Designing a minibinder against a DUF952 domain-containing protein

The binder covers a patch of a DUF952 domain-containing protein from Actinomycetes where a helix, a strand and several loops meet. Aliphatic and aromatic side chains lie there among polar and charged ones. Every structure and outcome below comes from computation, and nothing has been measured.

Target sequence: MIYHLAEPADWEQAHDSGAYDSSTRGIRLEQQGFIHACKDHDQLKRVAQTIYADKPQLLLLTMDEEKLEAAGLEVRYEPGDSRDPNSEVFPHIYGGAIPLDLIECERYQA

Starting binder, 69 residues: GVPRFSKEEFIEPMRVLRNFIESLGVEPLKFLLRVLEENRKNLDLSEDDRREVDEVIEAIREEIEEKEN

Predicted complex (target, then binder):
């Protein structure tokens, strides 16, 4: 399982289109080239407390890597800072927007 | 106002942020730049910590410029 923090507005937009295409805060899949994710709950908590420090309402999106791969998406584990190969490794989801039937959504509980 | 951190709490969030500079939109980057600058100004950081924070600040400024062009 890998995880993603979503803003409610981006999740609502994904419902209208049938697929989720936001990456990290303020950037879309087509700009970034992948959707950013977290490998575990510890990584997710640190992202919430930093990147989304001013956001009181977040959604936790949970995805199965095998199901993503079966649907034609690719999960790559890459350094978060492309200029530092020793930086913390995060899963990045390549290949397009994520169909909503591959995503479990719930309120993020910090 | 921007979030304020204690000296002990500031470095870990800054290191997490370093992993996301290229993955953030311009407006979140500007918000986080303000957070870093305010905390950098107000905290009595070690020389090494100050250098590390300044590197992240400069990286964020460069990314904002790149995304706005």
């Amino acid at each position: 399982m890998i995880y993603h923090l979503a803003e409610p507005a981006d999740w609502e937009q994904a419902h209208d289109s049938g697929a989720y295409d936001s990456s990290t805060r303020g950037i879309r899949l087509e700009q970034q080239g992948f959707i950013h994710a977290c490998k575990d709950h510890d990584q997710l908590k640190r992202v919430a407390q930093t990147i989304y420090a001013d956001k009181p309402q977040l959604l936790l999106l949970t995805m199965d890597e095998e199901k993503l791969e079966a649907a034609g998406l690719e999960v790559r584990y890459e350094p978060g800072d492309s200029r530092d190969p020793n930086s913390e490794v995060f899963p990045h989801i390549y290949g397009g927007a994520i169909p909503l039937d591959l995503i479990e959504c719930e309120r993020y509980q910090a | 106002g921007v979030p304020r951190f204690s000296k002990e709490e500031f470095i870990e969030p800054m290191r997490v942020l370093r992993n996301f500079i290229e993955s953030l939109g311009v407006e979140p980057l500007k918000f986080l730049l303000r957070v870093l600058e305010e905390n950098r100004k107000n905290l009595d950081l070690s020389e090494d910590d100050r250098r590390e924070v300044d590197e992240v600040i400069e990286a964020i400024r460069e990314e904002i410029e790149e995304k706005e062009n």

At the start, the binder's first helix lies along target Arg46, Thr50 and Ile51, and its Phe20 nestles among target Thr24, His36, Val47, Ile51 and Phe90. The following loop and second helix meet the target around Arg25. Each round mutates the best design so far, called the template, and is judged against it.

Round 1. Is the N19H variant better than the template at binding the target, worse, or the same? Prediction: worse, so the template stays. Binder Asn19, in the first helix, rests against target Gly80 and Phe90. With histidine, the binder cannot be placed reliably, so there are no new contacts to inspect. A rigid, polar ring may fit this spot poorly.

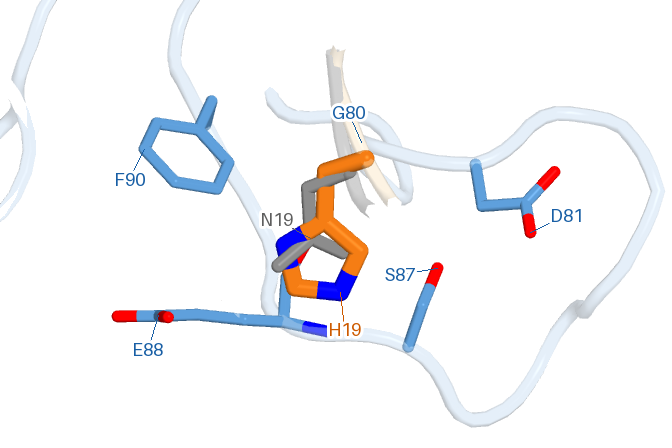
N19H near target Gly80, Glu88 and Phe90, with the old side chain gray, the new one orange and target residues blue. These views use one predicted model apiece and draw its polar contacts as dashes; a bond that most other predictions lack is treated as absent in the text.

Round 2. What does P13W do to binding? Prediction: nothing notable, and the template is unchanged. Binder Pro13, in the first helix, only grazes target Thr50, whereas tryptophan lies against it. Fuller contact with this threonine is apparently not enough in itself.

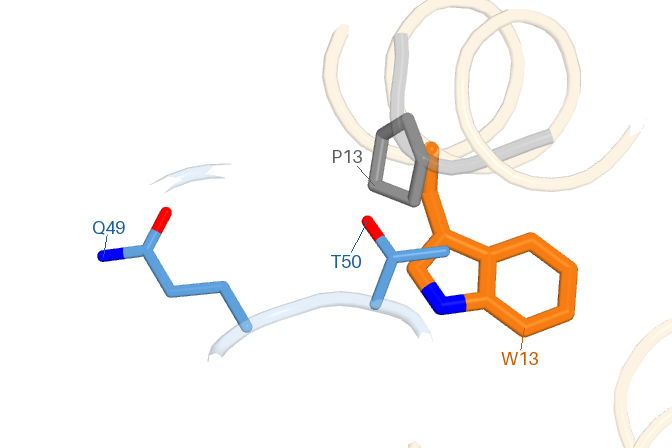
P13W beside target Gln49 and Thr50.

Round 3. Could you say whether E12K is a favourable change? Prediction: unfavourable, and it is dropped. Binder Glu12, in the first helix, forms a salt bridge with target Arg46. The lysine variant has no dependable placement, plausibly because an attraction between opposite charges becomes a repulsion.

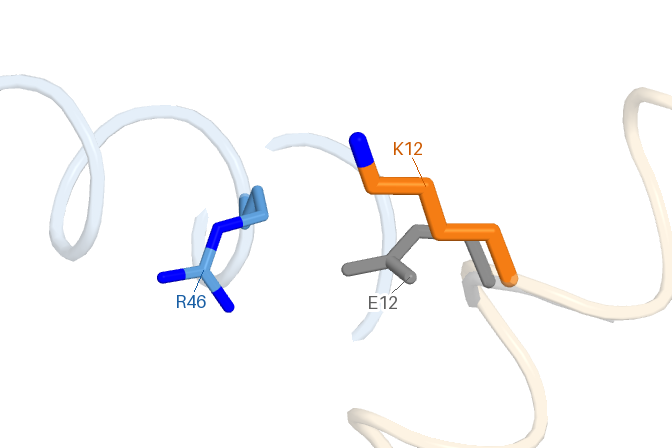
E12K beside target Arg46.

Round 4. Do I21T and S23Y together improve binding, or are they a liability? Prediction: neither, and the template stays. In the binder's loop, Ile21 brushes target Arg83, while Thr21 has no lasting contact. Binder Ser23 hydrogen-bonds to target Gln32 and, through its backbone, to Thr24. Tyrosine keeps the Thr24 bond, lies against target Gln32, Phe34, His36 and Gly80, and bonds to the Gly80 backbone. Binder Glu22 also gains a bond to the backbone of target Ser82. The added contacts bring no net gain, though one mutation could be masking the other.

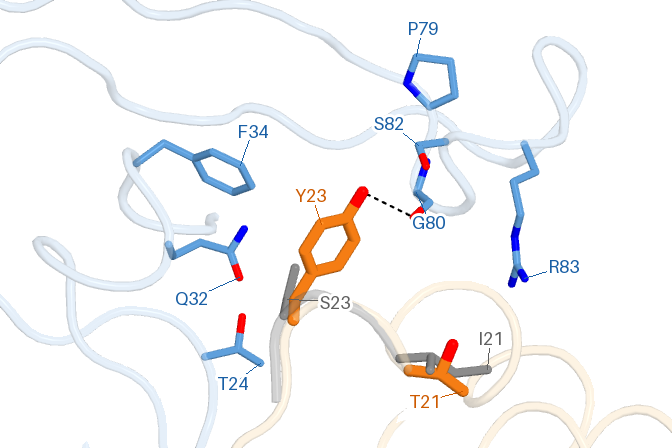
S23Y and I21T near target Thr24, Gln32, Phe34, Gly80 and Arg83.

Round 5. Tighter or looser binding after P13M? Prediction: tighter, and this variant becomes the template. Methionine settles against target Thr50, which proline hardly reached, and binder Leu17 now meets target Ile51. Tryptophan also reached Thr50 without helping, so the benefit may come from replacing proline, which strains helices, with something easier to accommodate than a large ring.

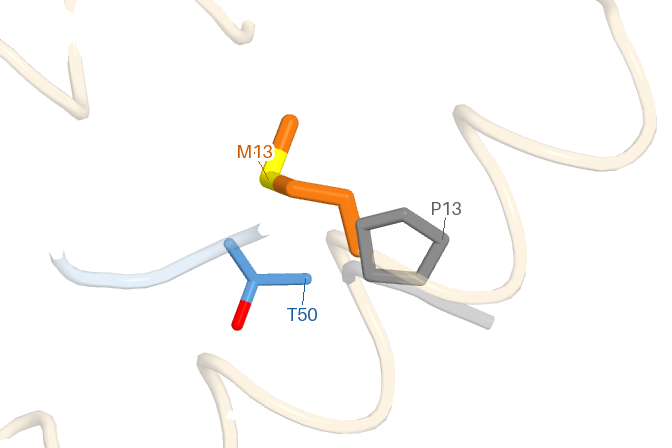
P13M beside target Thr50.

Round 6. Is the M13S variant better, worse or the same for binding? Prediction: about the same, so Met13 stays. Serine still touches target Thr50 and adds a hydrogen bond to it. Binder Leu17 loses target Ile51, while binder Val16 gains Arg46. Threonine has both a methyl and a hydroxyl group, which may explain why a greasy partner and a small polar one serve equally well.

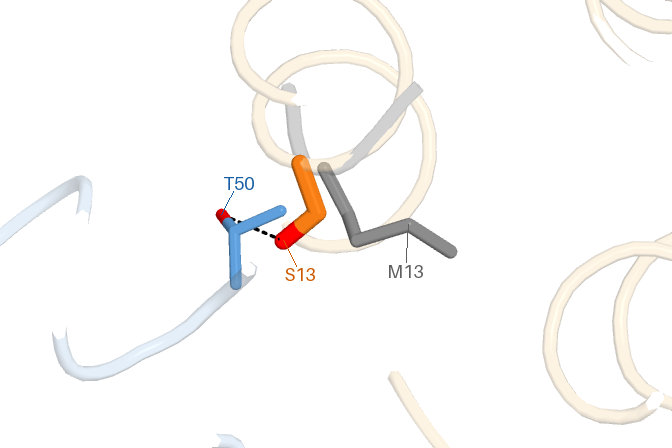
M13S beside target Thr50.

Round 7. What does P28Q do to binding? Prediction: it weakens binding greatly and is dropped. Binder Pro28, in the second helix, sits against target Arg25 and Gly26. With glutamine, no trustworthy arrangement of the complex emerges. Proline may supply both a compact contact surface and a stiff backbone that positions the neighbouring loop.

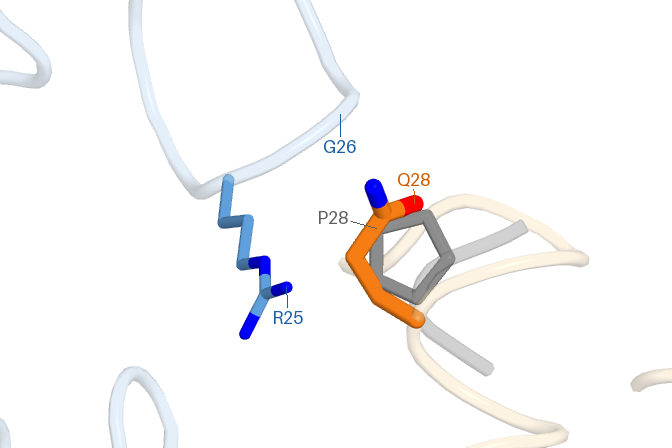
P28Q beside target Arg25 and Gly26.

Round 8. Would you call V16S a favourable change? Prediction: no, unfavourable, and Val16 stays. This valine in the binder's first helix presses on target Thr50, while serine only skims Thr50 and Arg46. Binder Leu17 and Phe20 pick up Thr50, but the Glu12 salt bridge to target Arg46 goes, as do the contacts of Leu17 with target Ile51 and Asn19 with target Gly80. Binder Glu22 also nears the like charge of target Asp81. Valine's nonpolar bulk seems to help seat the helix.

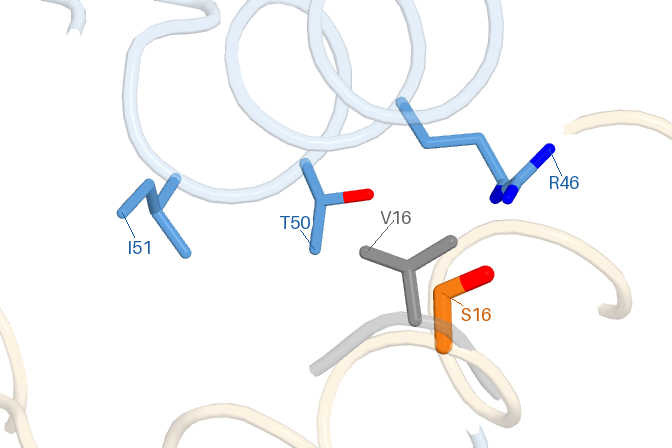
V16S near target Arg46, Thr50 and Ile51.

Round 9. Does F31I improve binding, or is it a liability? Prediction: a liability, and it is not kept. Binder Phe31, in the second helix, lies against target Asp54, and so does isoleucine. Binder Glu22 and Ser23 even gain contact with target Arg83 and Thr24, respectively. These contacts do not explain the loss, though a flat ring may fit better than a branched chain.

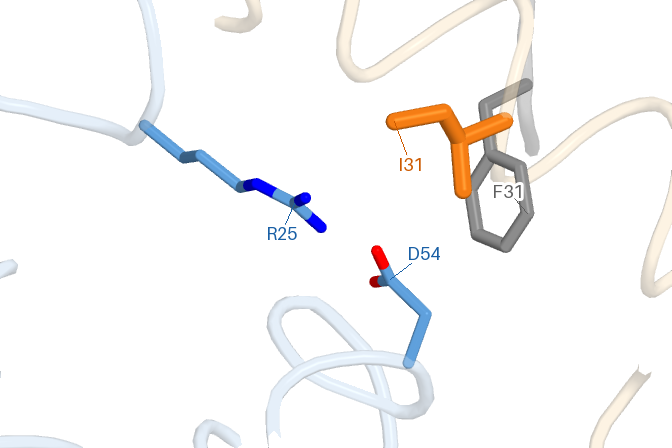
F31I near target Arg25 and Asp54.

Round 10. Does binding rise or fall after N19L? Prediction: it rises, and Leu19 joins Met13 in the template. Leucine keeps asparagine's contacts with target Gly80 and Phe90 and extends to Glu88, while binder Val16 gains target Ile51. A nonpolar side chain probably suits the Phe90 ring better than an amide or histidine does.

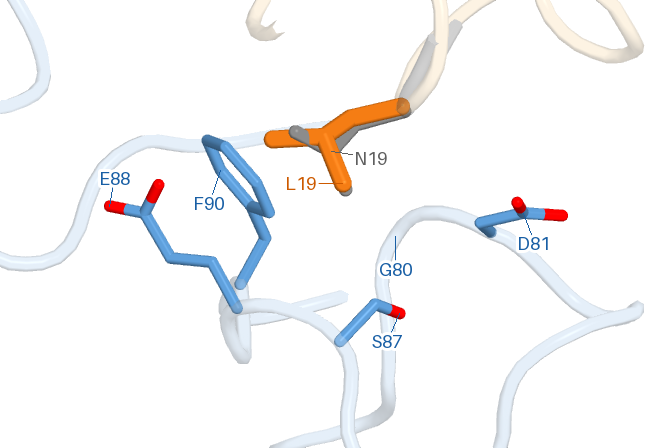
N19L near target Gly80, Glu88 and Phe90.

Round 11. With F5L and G25K, is binding better, worse or the same? Prediction: far worse, and both are dropped. Binder Phe5, in an early loop, grazes target Gln49 and Ala53, whereas leucine has no persistent contact. Binder Gly25, in the loop before the second helix, makes a backbone-to-backbone hydrogen bond with target Arg25. Lysine instead bonds to the backbone of target Gly26 and touches Gly26 and Ile27, and binder Leu24 loses target Ile51. Glycine may permit a turn that lysine distorts, but F5L could share the blame.

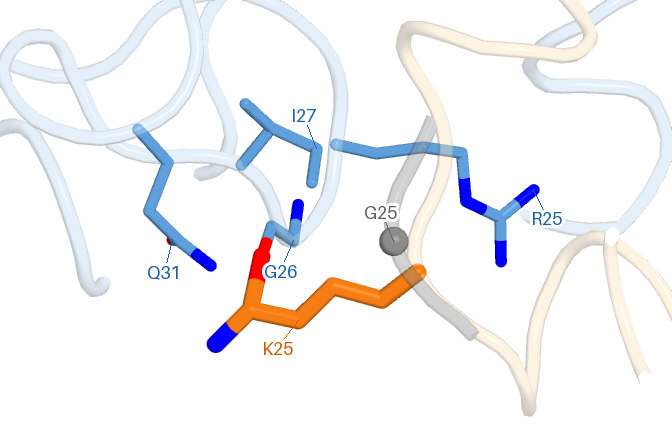
G25K near target Arg25, Gly26 and Ile27.

Round 12. What does V16D do to binding? Prediction: it weakens binding, so valine stays. Binder Val16 now touches target Thr50 and Ile51. Aspartate trades these for a salt bridge with target Arg46, and binder Glu12 loses its own bridge there. Binder Leu17 shifts from target Ile51 to Thr50, and Phe20 loses target Thr24, although Pro3 gains target Ala53 and Asp54. The bridge merely changes hands while nonpolar contact is lost, which suggests, as serine did, that position 16 needs a hydrophobic residue.

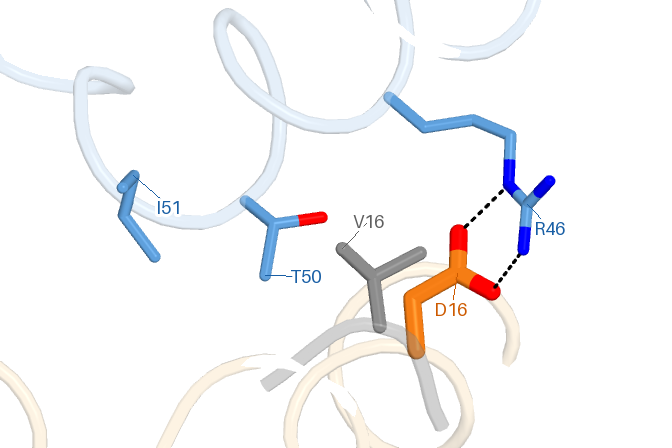
V16D near target Arg46, Thr50 and Ile51.

Round 13. Could you say whether L32Q is favourable for binding? Prediction: unfavourable, and the template stays. Binder Leu32, in the second helix, is only just in reach of target Thr50 and Ile51. Glutamine hydrogen-bonds to the Ile51 backbone, but binder Val16 and Leu17 both lose contact with Ile51. A polar group seems to unsettle the hydrophobic cluster around that isoleucine.

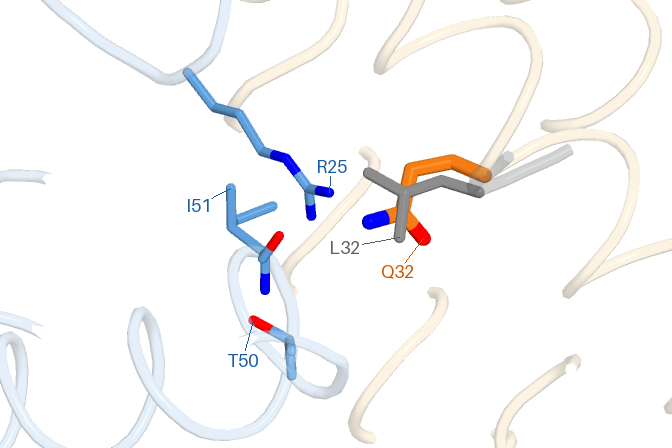
L32Q near target Arg25, Thr50 and Ile51.

Round 14. Do S23N and L24K tighten binding, or are they a liability? Prediction: a serious liability, and neither is kept. In this template, binder Ser23 lightly touches target Thr24, Arg25, Ile27, Gln32, Phe34 and His36, while its loop neighbour Leu24 leans on target Thr24, Arg25 and Ile51. The double variant cannot be positioned with any assurance. Lysine would put a positive charge beside Arg25 and remove a nonpolar contact, a plausible cause, but neither mutation is tested alone.

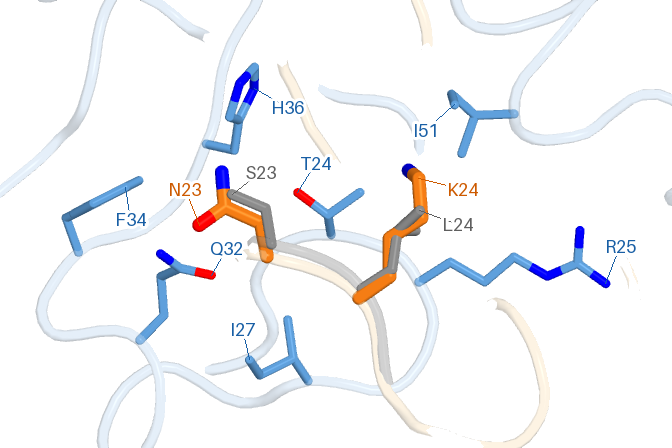
L24K and S23N, laid onto the earlier design's pose, near target Thr24, Arg25, Gln32 and Ile51.

Round 15. Stronger or weaker binding after L32F and A59E? Prediction: stronger, and both enter the template. Binder Phe32 rests on target Ile51, which leucine scarcely reached, although binder Leu24 loses that contact. In the binder's third helix, Ala59 brushes target Arg83, while Glu59 lies near the like charge of target Asp81. Binder Glu22 also approaches Asp81 and gains a hydrogen bond to the backbone of target Ser82. An aromatic ring against Ile51 is the easier explanation, but the credit belongs to the pair.

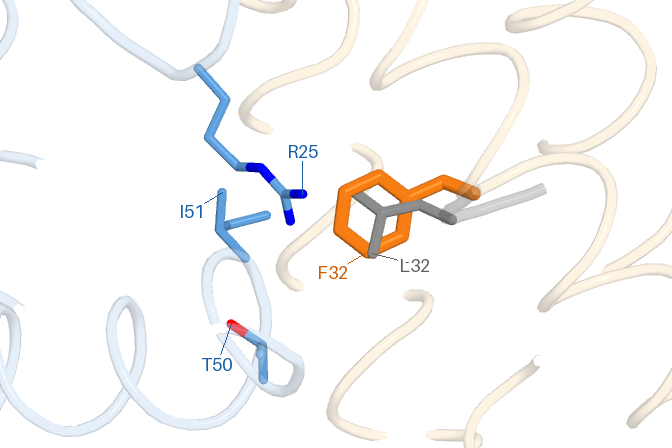
L32F near target Arg25, Thr50 and Ile51.

Round 16. Is the F31Y variant better, worse or the same for binding? Prediction: about the same, so Phe31 stays. Tyrosine lies against target Asp54 just as phenylalanine does, and its hydroxyl adds no new bond to the target. Set beside the isoleucine result, this suggests that the ring is what matters.

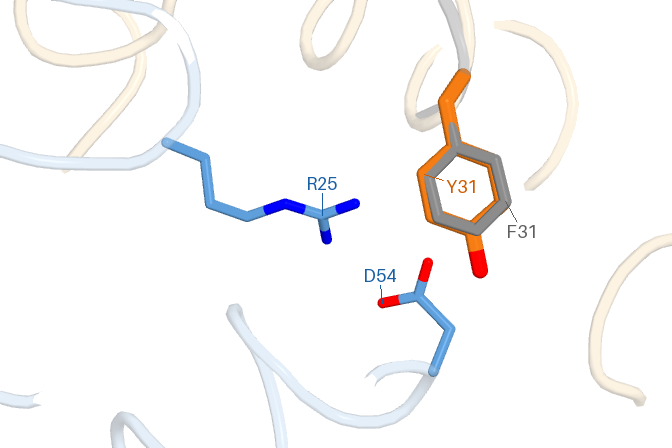
F31Y near target Arg25 and Asp54.

Round 17. What do L19N and F32H do to binding? Prediction: they weaken it greatly, and both are dropped. Binder Leu19 touches target Glu88 and Phe90, while asparagine returns to Gly80 and Phe90. Binder His32 keeps phenylalanine's contact with target Ile51 and bonds to its backbone. Binder Glu22 gains a salt bridge with target Arg83, but Val16 loses target Ile51. Making both hydrophobic sites polar probably costs more than the new bonds repay. This agrees with rounds 10 and 13, though the share due to His32 is unknown.

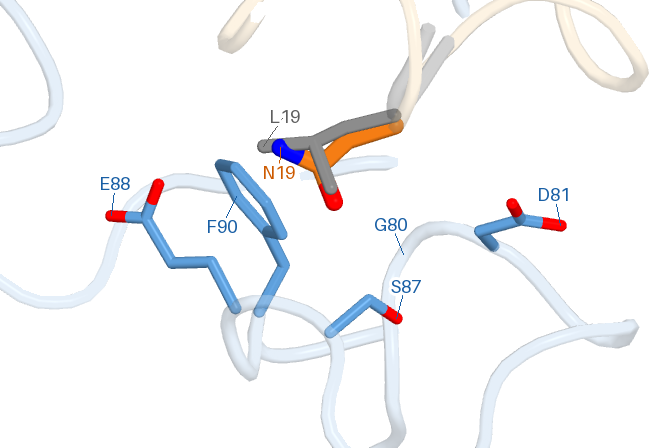
L19N near target Gly80, Glu88 and Phe90.

Round 18. Would you call F31Y with E65R a favourable change? Prediction: neutral, and the template stays. Binder Tyr31 again matches phenylalanine against target Asp54. Position 65, in the binder's third helix, has no sustained target contact as glutamate or arginine. Since F31Y alone is neutral, this charge reversal appears to matter little.

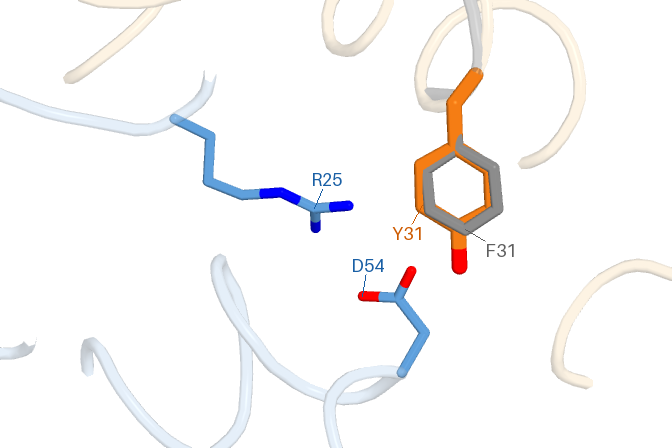
F31Y beside target Arg25 and Asp54.

The best design overall is the template from round 15, carrying P13M, N19L, L32F and A59E. It is predicted to bind far better than the starting binder, and its interface is modelled with confidence.

Final binder: GVPRFSKEEFIEMMRVLRLFIESLGVEPLKFFLRVLEENRKNLDLSEDDRREVDEVIEEIREEIEEKEN

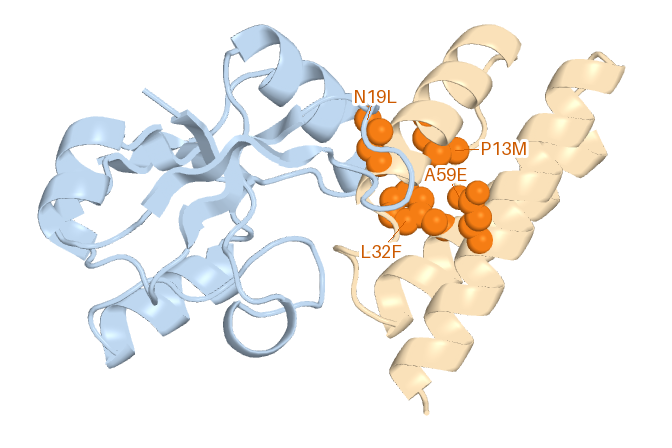
The whole final complex, with the target pale blue, the binder pale orange and the side chains that differ from the start as orange spheres.

For this target, the predictions favour a hydrophobic face over its Thr50, Ile51 and Phe90. On the binder, that means valine at 16, leucine at 19 and a nonpolar residue at 32, where phenylalanine does best in company with Glu59. Binder Leu17 and Phe20 complete this face, though neither is tested by mutation. Around it, the predictions favour an acidic residue at 12 opposite target Arg46, proline at 28 against target Arg25 and Gly26, and phenylalanine or tyrosine at 31 against target Asp54. Methionine or serine suits position 13 beside target Thr50. Binder Leu24 and Gly25 are best kept, although the evidence for each comes from a double mutation.

The predictions disfavour a positive charge facing target Arg46 and polar residues at binder positions 16, 19 and 32. They also caution against lysine in the binder loop beside target Arg25. In these models, a new hydrogen bond or salt bridge does not make up for disturbing the hydrophobic contacts around target Ile51.